The target is an N-acetyltransferase from Pseudomonadota.

Target sequence: MDVLPSERLTFSLMDASDAPLMFELDQDPEVMHFISGGKTTSYDDVLQVFLPRLAQYRNPTKGWGLWKVVESASDEFIGWVLVRPMAFFSADRDDSDLELGWRFKRAAWGKGYATEAARQIMMTISQTTAVTKFSALAVEDNHASINIMTKLGMRFEKKALHKDPLGDMDVVYYRLNMNKSTD

Starting binder sequence: GEEERKKIKEKQEIVKEAQREVEGRAMSIEKSGDDSKEAQKKIKLLYAILNVLVAILAELQVALGENESSFFP

The two are predicted to dock like this:
């Protein structure tokens, strides 16, 4: 699946050759604040944990993976947008409800890039596949991420305690239905 | 059982070591500033090998049930 450039951005699916970019992004404690409490990601974790996980859900035909986002004017890598089935690693995996996520460098914040990128990718997937539902989740205090969800037209779905090996947290879930006839 | 899981973990450690070696070689060429055609071809081969090693690690992770967190990429 090819995603055409947006006004300011270009897109390609990440793979193992992008390990240095994944590592670089995760070195800023402010970027990692709502993910790990600010703990940065080791290069070993990129290679041994995150790349193998990516290889499990990455599907270029369906547009699933980490979409590398590059600013066209500078040719600079600025972040990624996640696309994969909701609950991919569990028995509740739903291929008809795609999880959107995003992580951007601090210098790229406040410019509408996450919204622009996620919108372009989401529209491409909705126009080229049968997918009608997109979901996103964030810890409740991540107001910046929730603001992106609402700008994308997502609506609040639920709040739940998310159990995780790294600590339980209150998570809000947002969803967008592209098909108006399916209530 | 426990014996099969132990063998899978042993394979996992071997593949992790190979992955570090391949990545280290690719990074070393990139840091050297050598942008010759030979260096570029070698880097492309190393990343192709790295993608294969990553795919093997993915299969071993599934076999070990190591993907419990859905909050991470």
């Amino acid at each position: 699946m090819d995603v055409l450039p947006s006004e300011r951005l270009t897109f390609s699916l990440m793979d193992a050759s992008d390990a240095p970019l994944m590592f670089e992004l995760d070195q800023d404690p402010e970027v990692m604040h709502f993910i790990s409490g600010g703990k940065t990601t080791s290069y070993d974790d990129v290679l041994q944990v995150f790349l193998p996980r990516l290889a499990q859900y990455r599907n270029p035909t369906k547009g699933w993976g980490l979409w590398k986002v590059v600013e066209s004017a500078s040719d600079e890598f600025i972040g990624w947008v996640l696309v994969r089935p909701m609950a991919f690693f569990s028995a509740d995996r739903d291929d008809s409800d795609l999880e959107l996520g995003w992580r951007f460098k601090r210098a790229a914040w406040g410019k509408g890039y996450a919204t622009e990128a996620a919108r372009q990718i989401m529209m491409t997937i909705s126009q080229t596949t049968a997918v009608t539902k997109f979901s996103a989740l964030a810890v409740e205090d991540n107001h910046a991420s929730i603001n992106i969800m609402t700008k994308l037209g997502m609506r609040f779905e639920k709040k739940a305690l998310h159990k995780d090996p790294l600590g339980d947290m209150d998570v809000v879930y947002y969803r967008l239905n592209m098909n108006k006839s399916t209530d | 059982g426990e014996e099969e899981r132990k063998k899978i973990k042993e394979k996992q450690e071997i593949v992790k070591e190979a992955q570090r070696e391949v990545e280290g070689r690719a990074m070393s060429i990139e840091k050297s500033g050598d942008d010759s055609k030979e260096a570029q071809k070698k880097i492309k081969l190393l990343y192709a090998i790295l993608n294969v090693l990553v795919a093997i690690l993915a299969e071993l992770q599934v076999a070990l049930g190591e993907n419990e967190s859905s909050f991470f990429p």

All structures and binding outcomes described here came from computation, and none was measured.

The first mutant combined A58I and F71L. In the binder's second helix, A58 had rested against the target's P52 and Q56, while F71, in the C-terminal loop, lay among the target's L137, H162, M169 and V171. With both substitutions, predicted binding weakened sharply, and no reliable complex emerged. Isoleucine may have crowded a spot suited to alanine, but the two changes could not be judged separately.

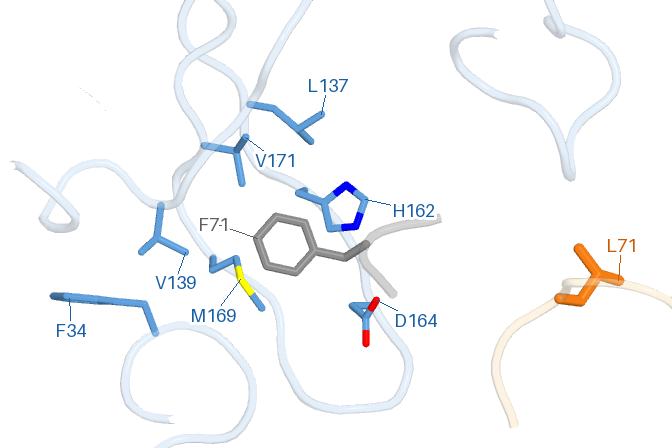
F71L overlaid on the parent's pose near target L137, H162, M169 and V171, with the old side chain in gray, the new one in orange and target residues in blue. Only one of the repeated predictions is pictured each time, with dashes for its possible hydrogen bonds; some don't hold up in repeat predictions, and the text doesn't count them.

The next mutant changed the same phenylalanine alone, as F71I. When it was applied, modelled binding strengthened. I71 settled against different target residues, I35 and S36, and its backbone hydrogen-bonded to the target's R103. A compact hydrophobic side chain may have let the loop sit more comfortably. This mutant became the parent sequence, the base for further substitutions.

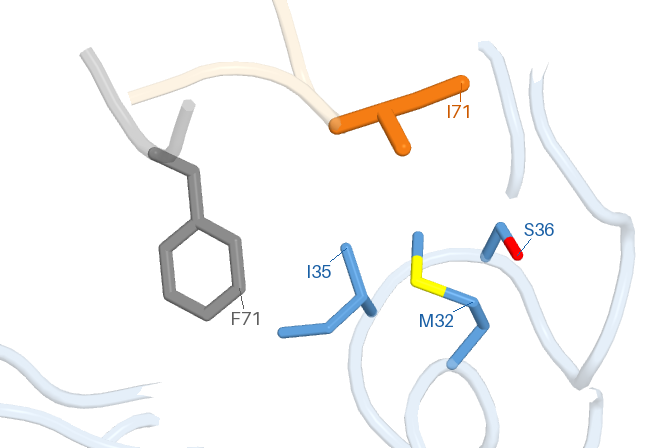
F71I beside target M32, I35 and S36, with the earlier binder overlaid on the mutant's pose.

S69D altered a loop serine that leaned on the target's R53. Its predicted effect on binding was strongly negative, and the binder could not be placed with confidence. An aspartate near an arginine might seem a natural match, and the contacts offered no explanation for the loss.

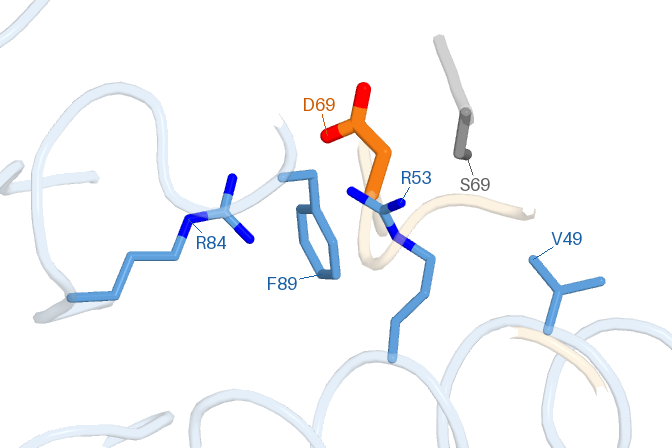
S69D overlaid on the parent's pose near target R53, R84 and F89.

E23G and Q61K came together. E23, in the binder's first helix, hydrogen-bonded to the target's Y43 and lay against Y43 and L47. Q61, in the second helix, bonded to the backbone of the target's Q48 and touched P52. For this mutant, binding was expected to be far weaker than the parent's, with no dependable pose. Glycine tends to loosen helices and lysine may not have reproduced the glutamine's bond, so either could have been responsible.

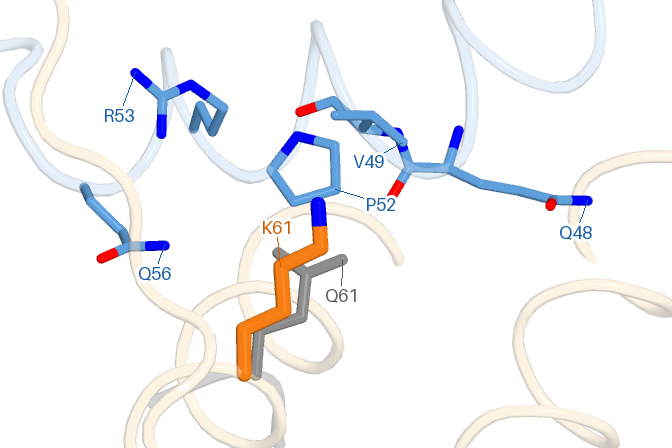
Q61K overlaid on the parent's pose near target Q48, P52, R53 and Q56.

N67M replaced a loop asparagine that touched the target's F89 and bonded through its backbone to R53. With methionine installed, the design was predicted to be a much inferior binder. It adopted a different pose, with M67 against the target's E30, V31, H33, F34 and W109. A small polar residue here may have helped hold the original arrangement.

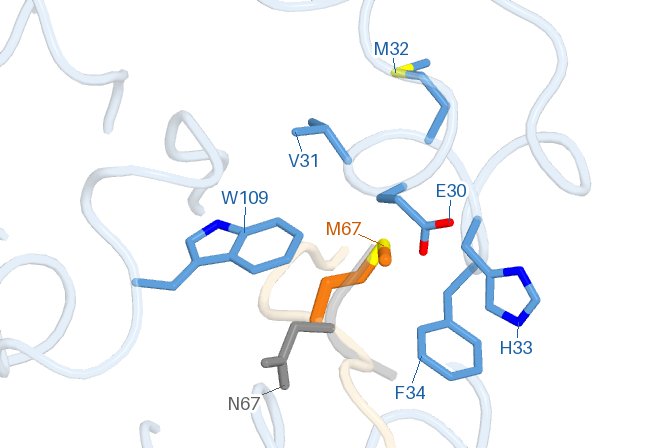
N67M among target E30, V31, H33, F34 and W109, with the parent overlaid on the mutant's pose.

E23D shortened the glutamate facing the target's Y43 and L47 while keeping its charge. With this substitution, computed binding fell steeply. D23 kept the same contacts, including the hydrogen bond, so the local interactions did not explain the drop. Farther away, the binder's I71 left the target's I35 and S36.

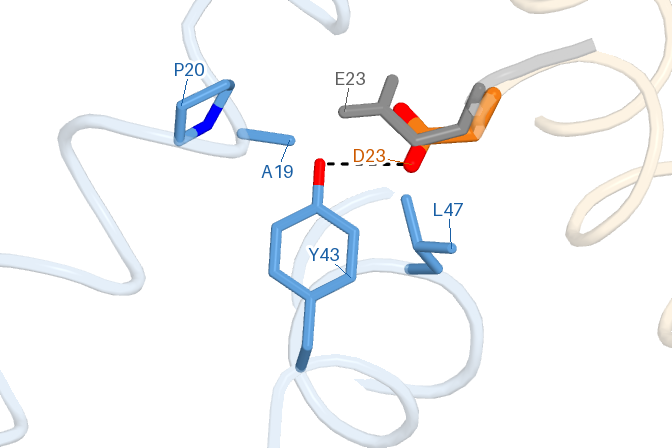
E23D beside target P20, Y43 and L47.

E23K reversed the charge at that position and was paired with L50V, at a second-helix leucine resting on the target's A16. When both were applied, predicted binding weakened greatly and no trustworthy pose was found. Valine has less reach than leucine and suits helices less well, but the lysine could equally have been the cause.

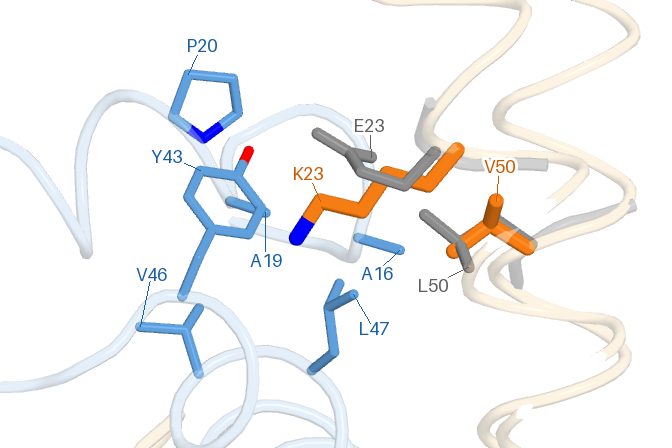
E23K and L50V overlaid on the parent's pose near target A16, Y43 and L47.

I71Q put a polar amide in place of the isoleucine lying against the target's I35 and S36. The modelled effect on binding was severely negative, leaving no well-defined complex. Since both phenylalanine and isoleucine had supported a pose, the position probably needed a hydrophobic side chain.

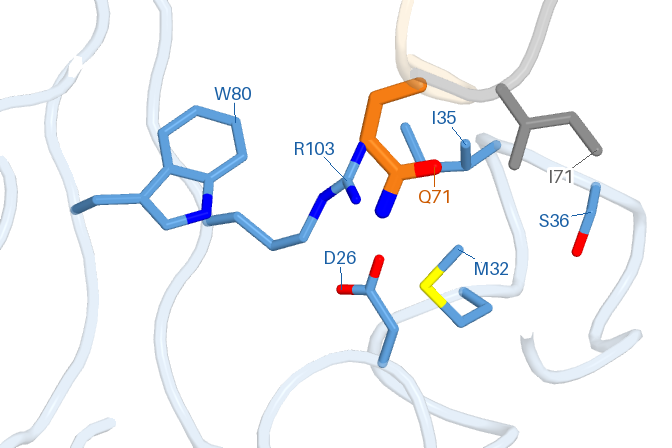
I71Q overlaid on the parent's pose near target I35, S36 and R103.

F72L changed the neighboring loop residue, whose ring lay against the target's T41, D45, V49 and F50 and whose backbone bonded to R53. For this mutant, expected binding was much weaker than the parent's, and its placement was uncertain. Leucine preserved the hydrophobic character but may have lacked the broad, flat surface of the ring.

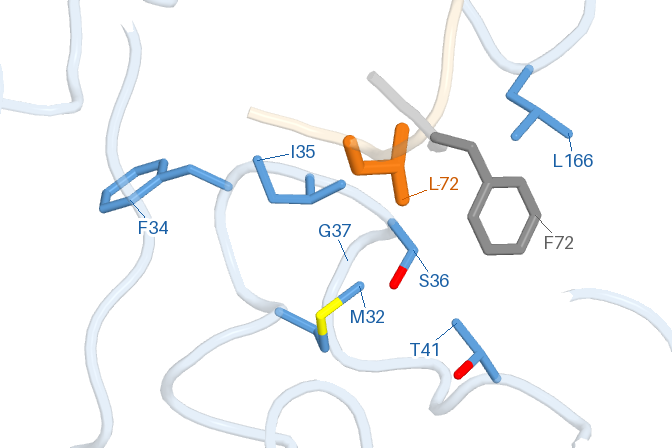
F72L overlaid on the parent's pose near target F34, I35, T41 and L166.

F72L was then combined with P73I. The binder's terminal proline had nestled against the target's F50, L66, W80 and L82, with a backbone hydrogen bond to R53. With the pair installed, the design was modelled as an inferior binder, though less drastically so than with F72L alone. L72 touched the target's I35, while I73 kept F50 and made a backbone bond to R84. P73I seemed to compensate in part, perhaps by freeing the loop to rearrange, but it gave up the contact with the target's W80.

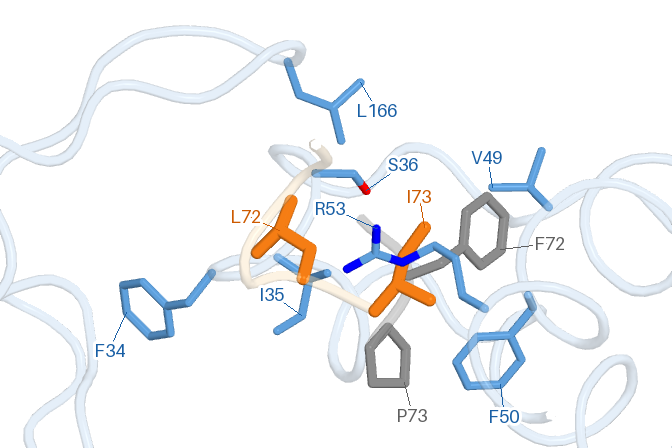
F72L and P73I near target I35, F50 and R53.

Y47L replaced a second-helix tyrosine that rested on the target's S17. With leucine there, predicted binding dropped heavily and no convincing pose remained. The tyrosine may have covered that edge of the interface in a way leucine could not, although so modest a contact hardly accounted for the size of the loss.

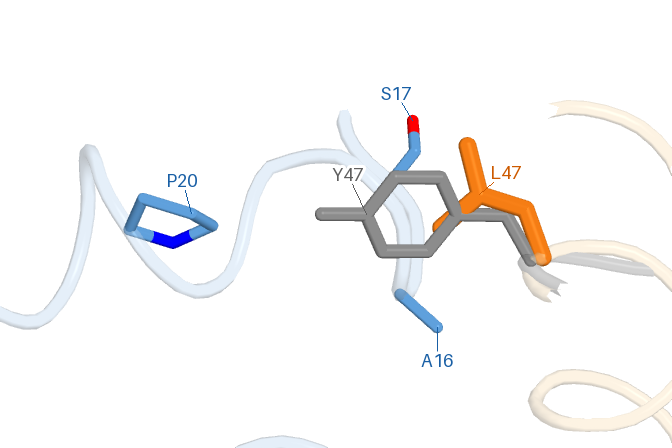
Y47L overlaid on the parent's pose near target A16, S17 and P20.

E23S placed a small hydroxyl side chain where glutamate met the target's Y43 and L47. When it was applied, computed binding grew stronger. S23 still hydrogen-bonded to Y43 and touched L47, although it no longer lay against Y43. Set beside the aspartate, lysine and glycine mutants, this suggested a preference for a small, uncharged polar residue, perhaps because it avoided partly burying a charge. The mutant became the parent sequence, now carrying F71I and E23S.

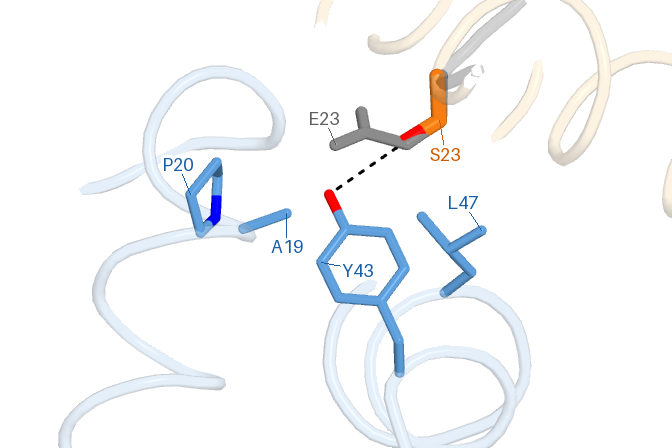
E23S beside target P20, Y43 and L47.

N51W and L57W introduced two tryptophans into the binder's second helix. N51 had fitted against the target's D15 and A16, hydrogen-bonding to D15 and to the A16 backbone, while L57 lay on the target's Q48 and P52. The predicted effect on binding was strongly negative. W51 reached the target's L54, A55 and R58 but lost the asparagine's hydrogen bonds. W57 kept its neighbors and added a bond to the Q48 backbone. The extra bulk may have disturbed the helix's fit, since the binder's Q61 and V62 lost contact with the target's P52 and Q56, respectively.

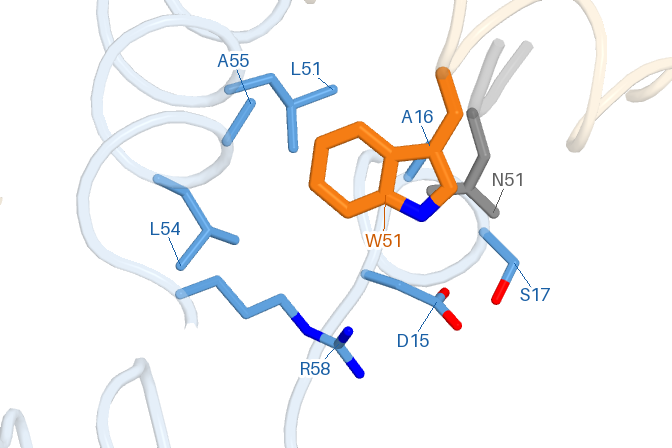
N51W among target D15, A16, L54, A55 and R58.

S69D was tried again in the new parent sequence, where the serine still leaned on the target's R53. For this mutant, binding was expected to be about on par with the parent's. D69 lay against the target's A87 and F89 and hydrogen-bonded to S90 and the backbones of F88 and F89. Meanwhile, the binder's F72 left the target's T41 and D45, so gains and losses may have cancelled. The substitution was not kept, but it showed how much an outcome could depend on the rest of the sequence.

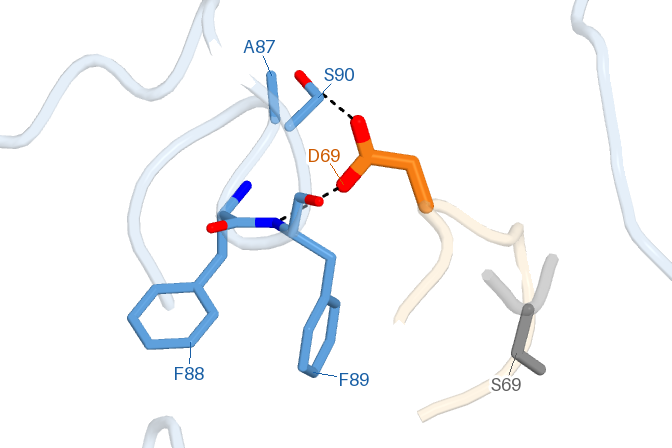
S69D beside target A87, F88, F89 and S90, with the parent overlaid on the mutant's pose.

N51Y and N67T changed two asparagines. N51 bonded to the target's D15 and A16, while N67 touched the target's F89 and bonded to Q56 and, through its backbone, to R53. With both installed, the design was predicted to be a far poorer binder. Y51 only grazed the target's A16 and R58, and T67 kept the R53 and F89 contacts but lost Q56. Each had forfeited hydrogen bonding, so either could have contributed.

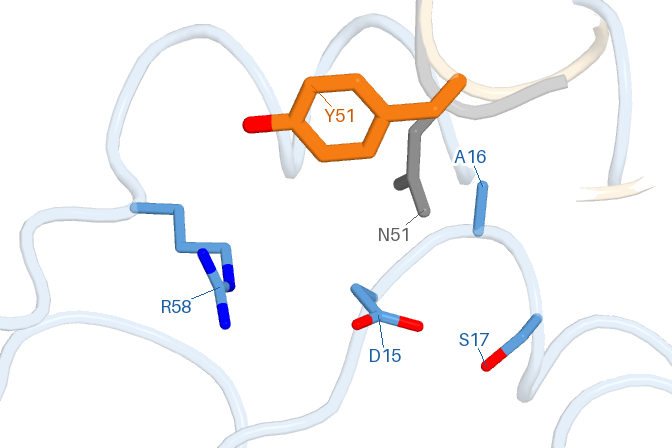
N51Y near target D15, A16 and R58.

R20D and N51H were tested as a pair. R20, in the binder's first helix, formed a salt bridge with the target's D44, and N51 again held the target's D15 and A16. With these substitutions, modelled binding weakened markedly, and no pose could be trusted. Aspartate would probably have repelled D44, and histidine may not have matched the asparagine's bonding geometry. Their separate effects remained unknown.

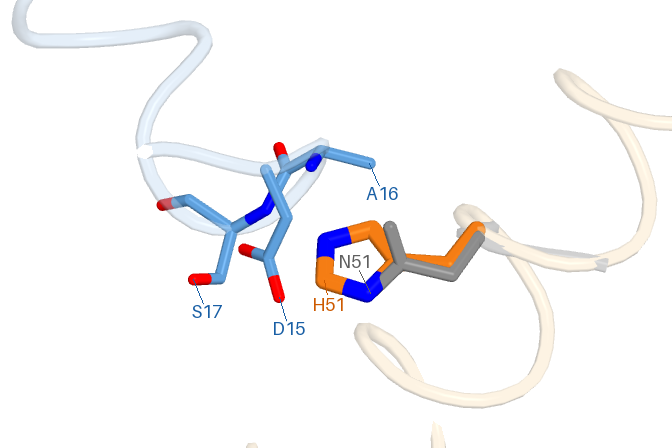
N51H overlaid on the parent's pose near target D15, A16 and S17.

E68K was paired with S69D in the binder's loop, where E68 only brushed the target's R53 and S69 rested against it. When both were applied, predicted binding strengthened. K68 made only glancing contact with the target's F89, and D69 formed a backbone-to-backbone hydrogen bond with that residue. The binder's Q61, N67 and I71 gained hydrogen bonds to the target's Q56, R53 and R84, respectively. Because S69D alone had been neutral in this parent, E68K appeared to supply the gain, at least alongside D69. It may have acted indirectly, by balancing the loop's charge and changing how it lay. Both substitutions were kept.

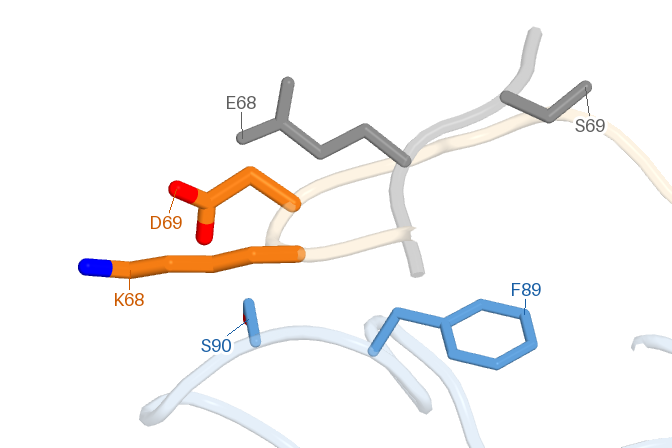
E68K and S69D beside target F89 and S90, with the parent overlaid on the mutant's pose.

That mutant was the best design overall. Carrying E23S, E68K, S69D and F71I, it had a confidently modelled interface and was predicted to bind far better than the starting binder.

Final binder sequence: GEEERKKIKEKQEIVKEAQREVSGRAMSIEKSGDDSKEAQKKIKLLYAILNVLVAILAELQVALGENKDSIFP

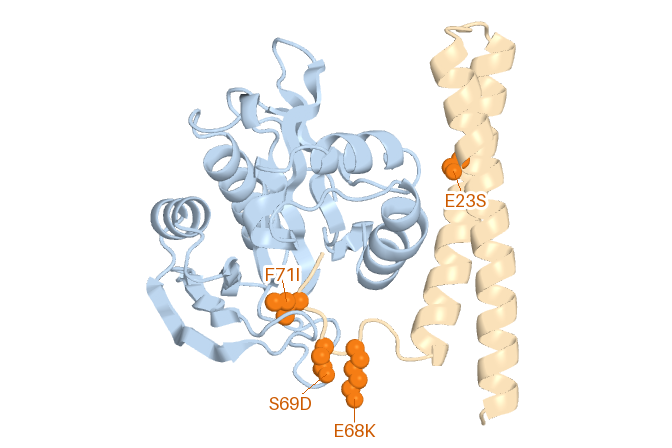
The whole final complex, with the target in pale blue, the binder in pale orange and the side chains that differ from the start as orange spheres.

The predictions favored a binder that laid two helices across the target's A16, S17, L47, Q48, P52 and Q56. On the binder, this meant tyrosine at 47, compact nonpolar residues at 50, 54, 57 and 58, and amide side chains at 19, 51 and 61 to bond with the target's backbone. Several of these were changed only in pairs or not at all, so their individual importance stayed uncertain. Binder position 23 did best with a small, neutral serine beside the target's L47, although its hydrogen bond to Y43 was absent from the final model.

In the binder's loop, the predictions favored asparagine at 67, the K68 and D69 pair, isoleucine at 71, phenylalanine at 72 and proline at 73 against the target's F50 and W80. Backbone hydrogen bonds tied this loop to the target's R53, R84 and F89. Its side chains shifted partners between models, with I71 ending against the target's H162, so residue type was a safer guide than any single contact. The changes to avoid were bulky rings at binder position 51, aspartate at 23, methionine at 67, a polar residue at 71 and the loss of the aromatic rings at 47 and 72.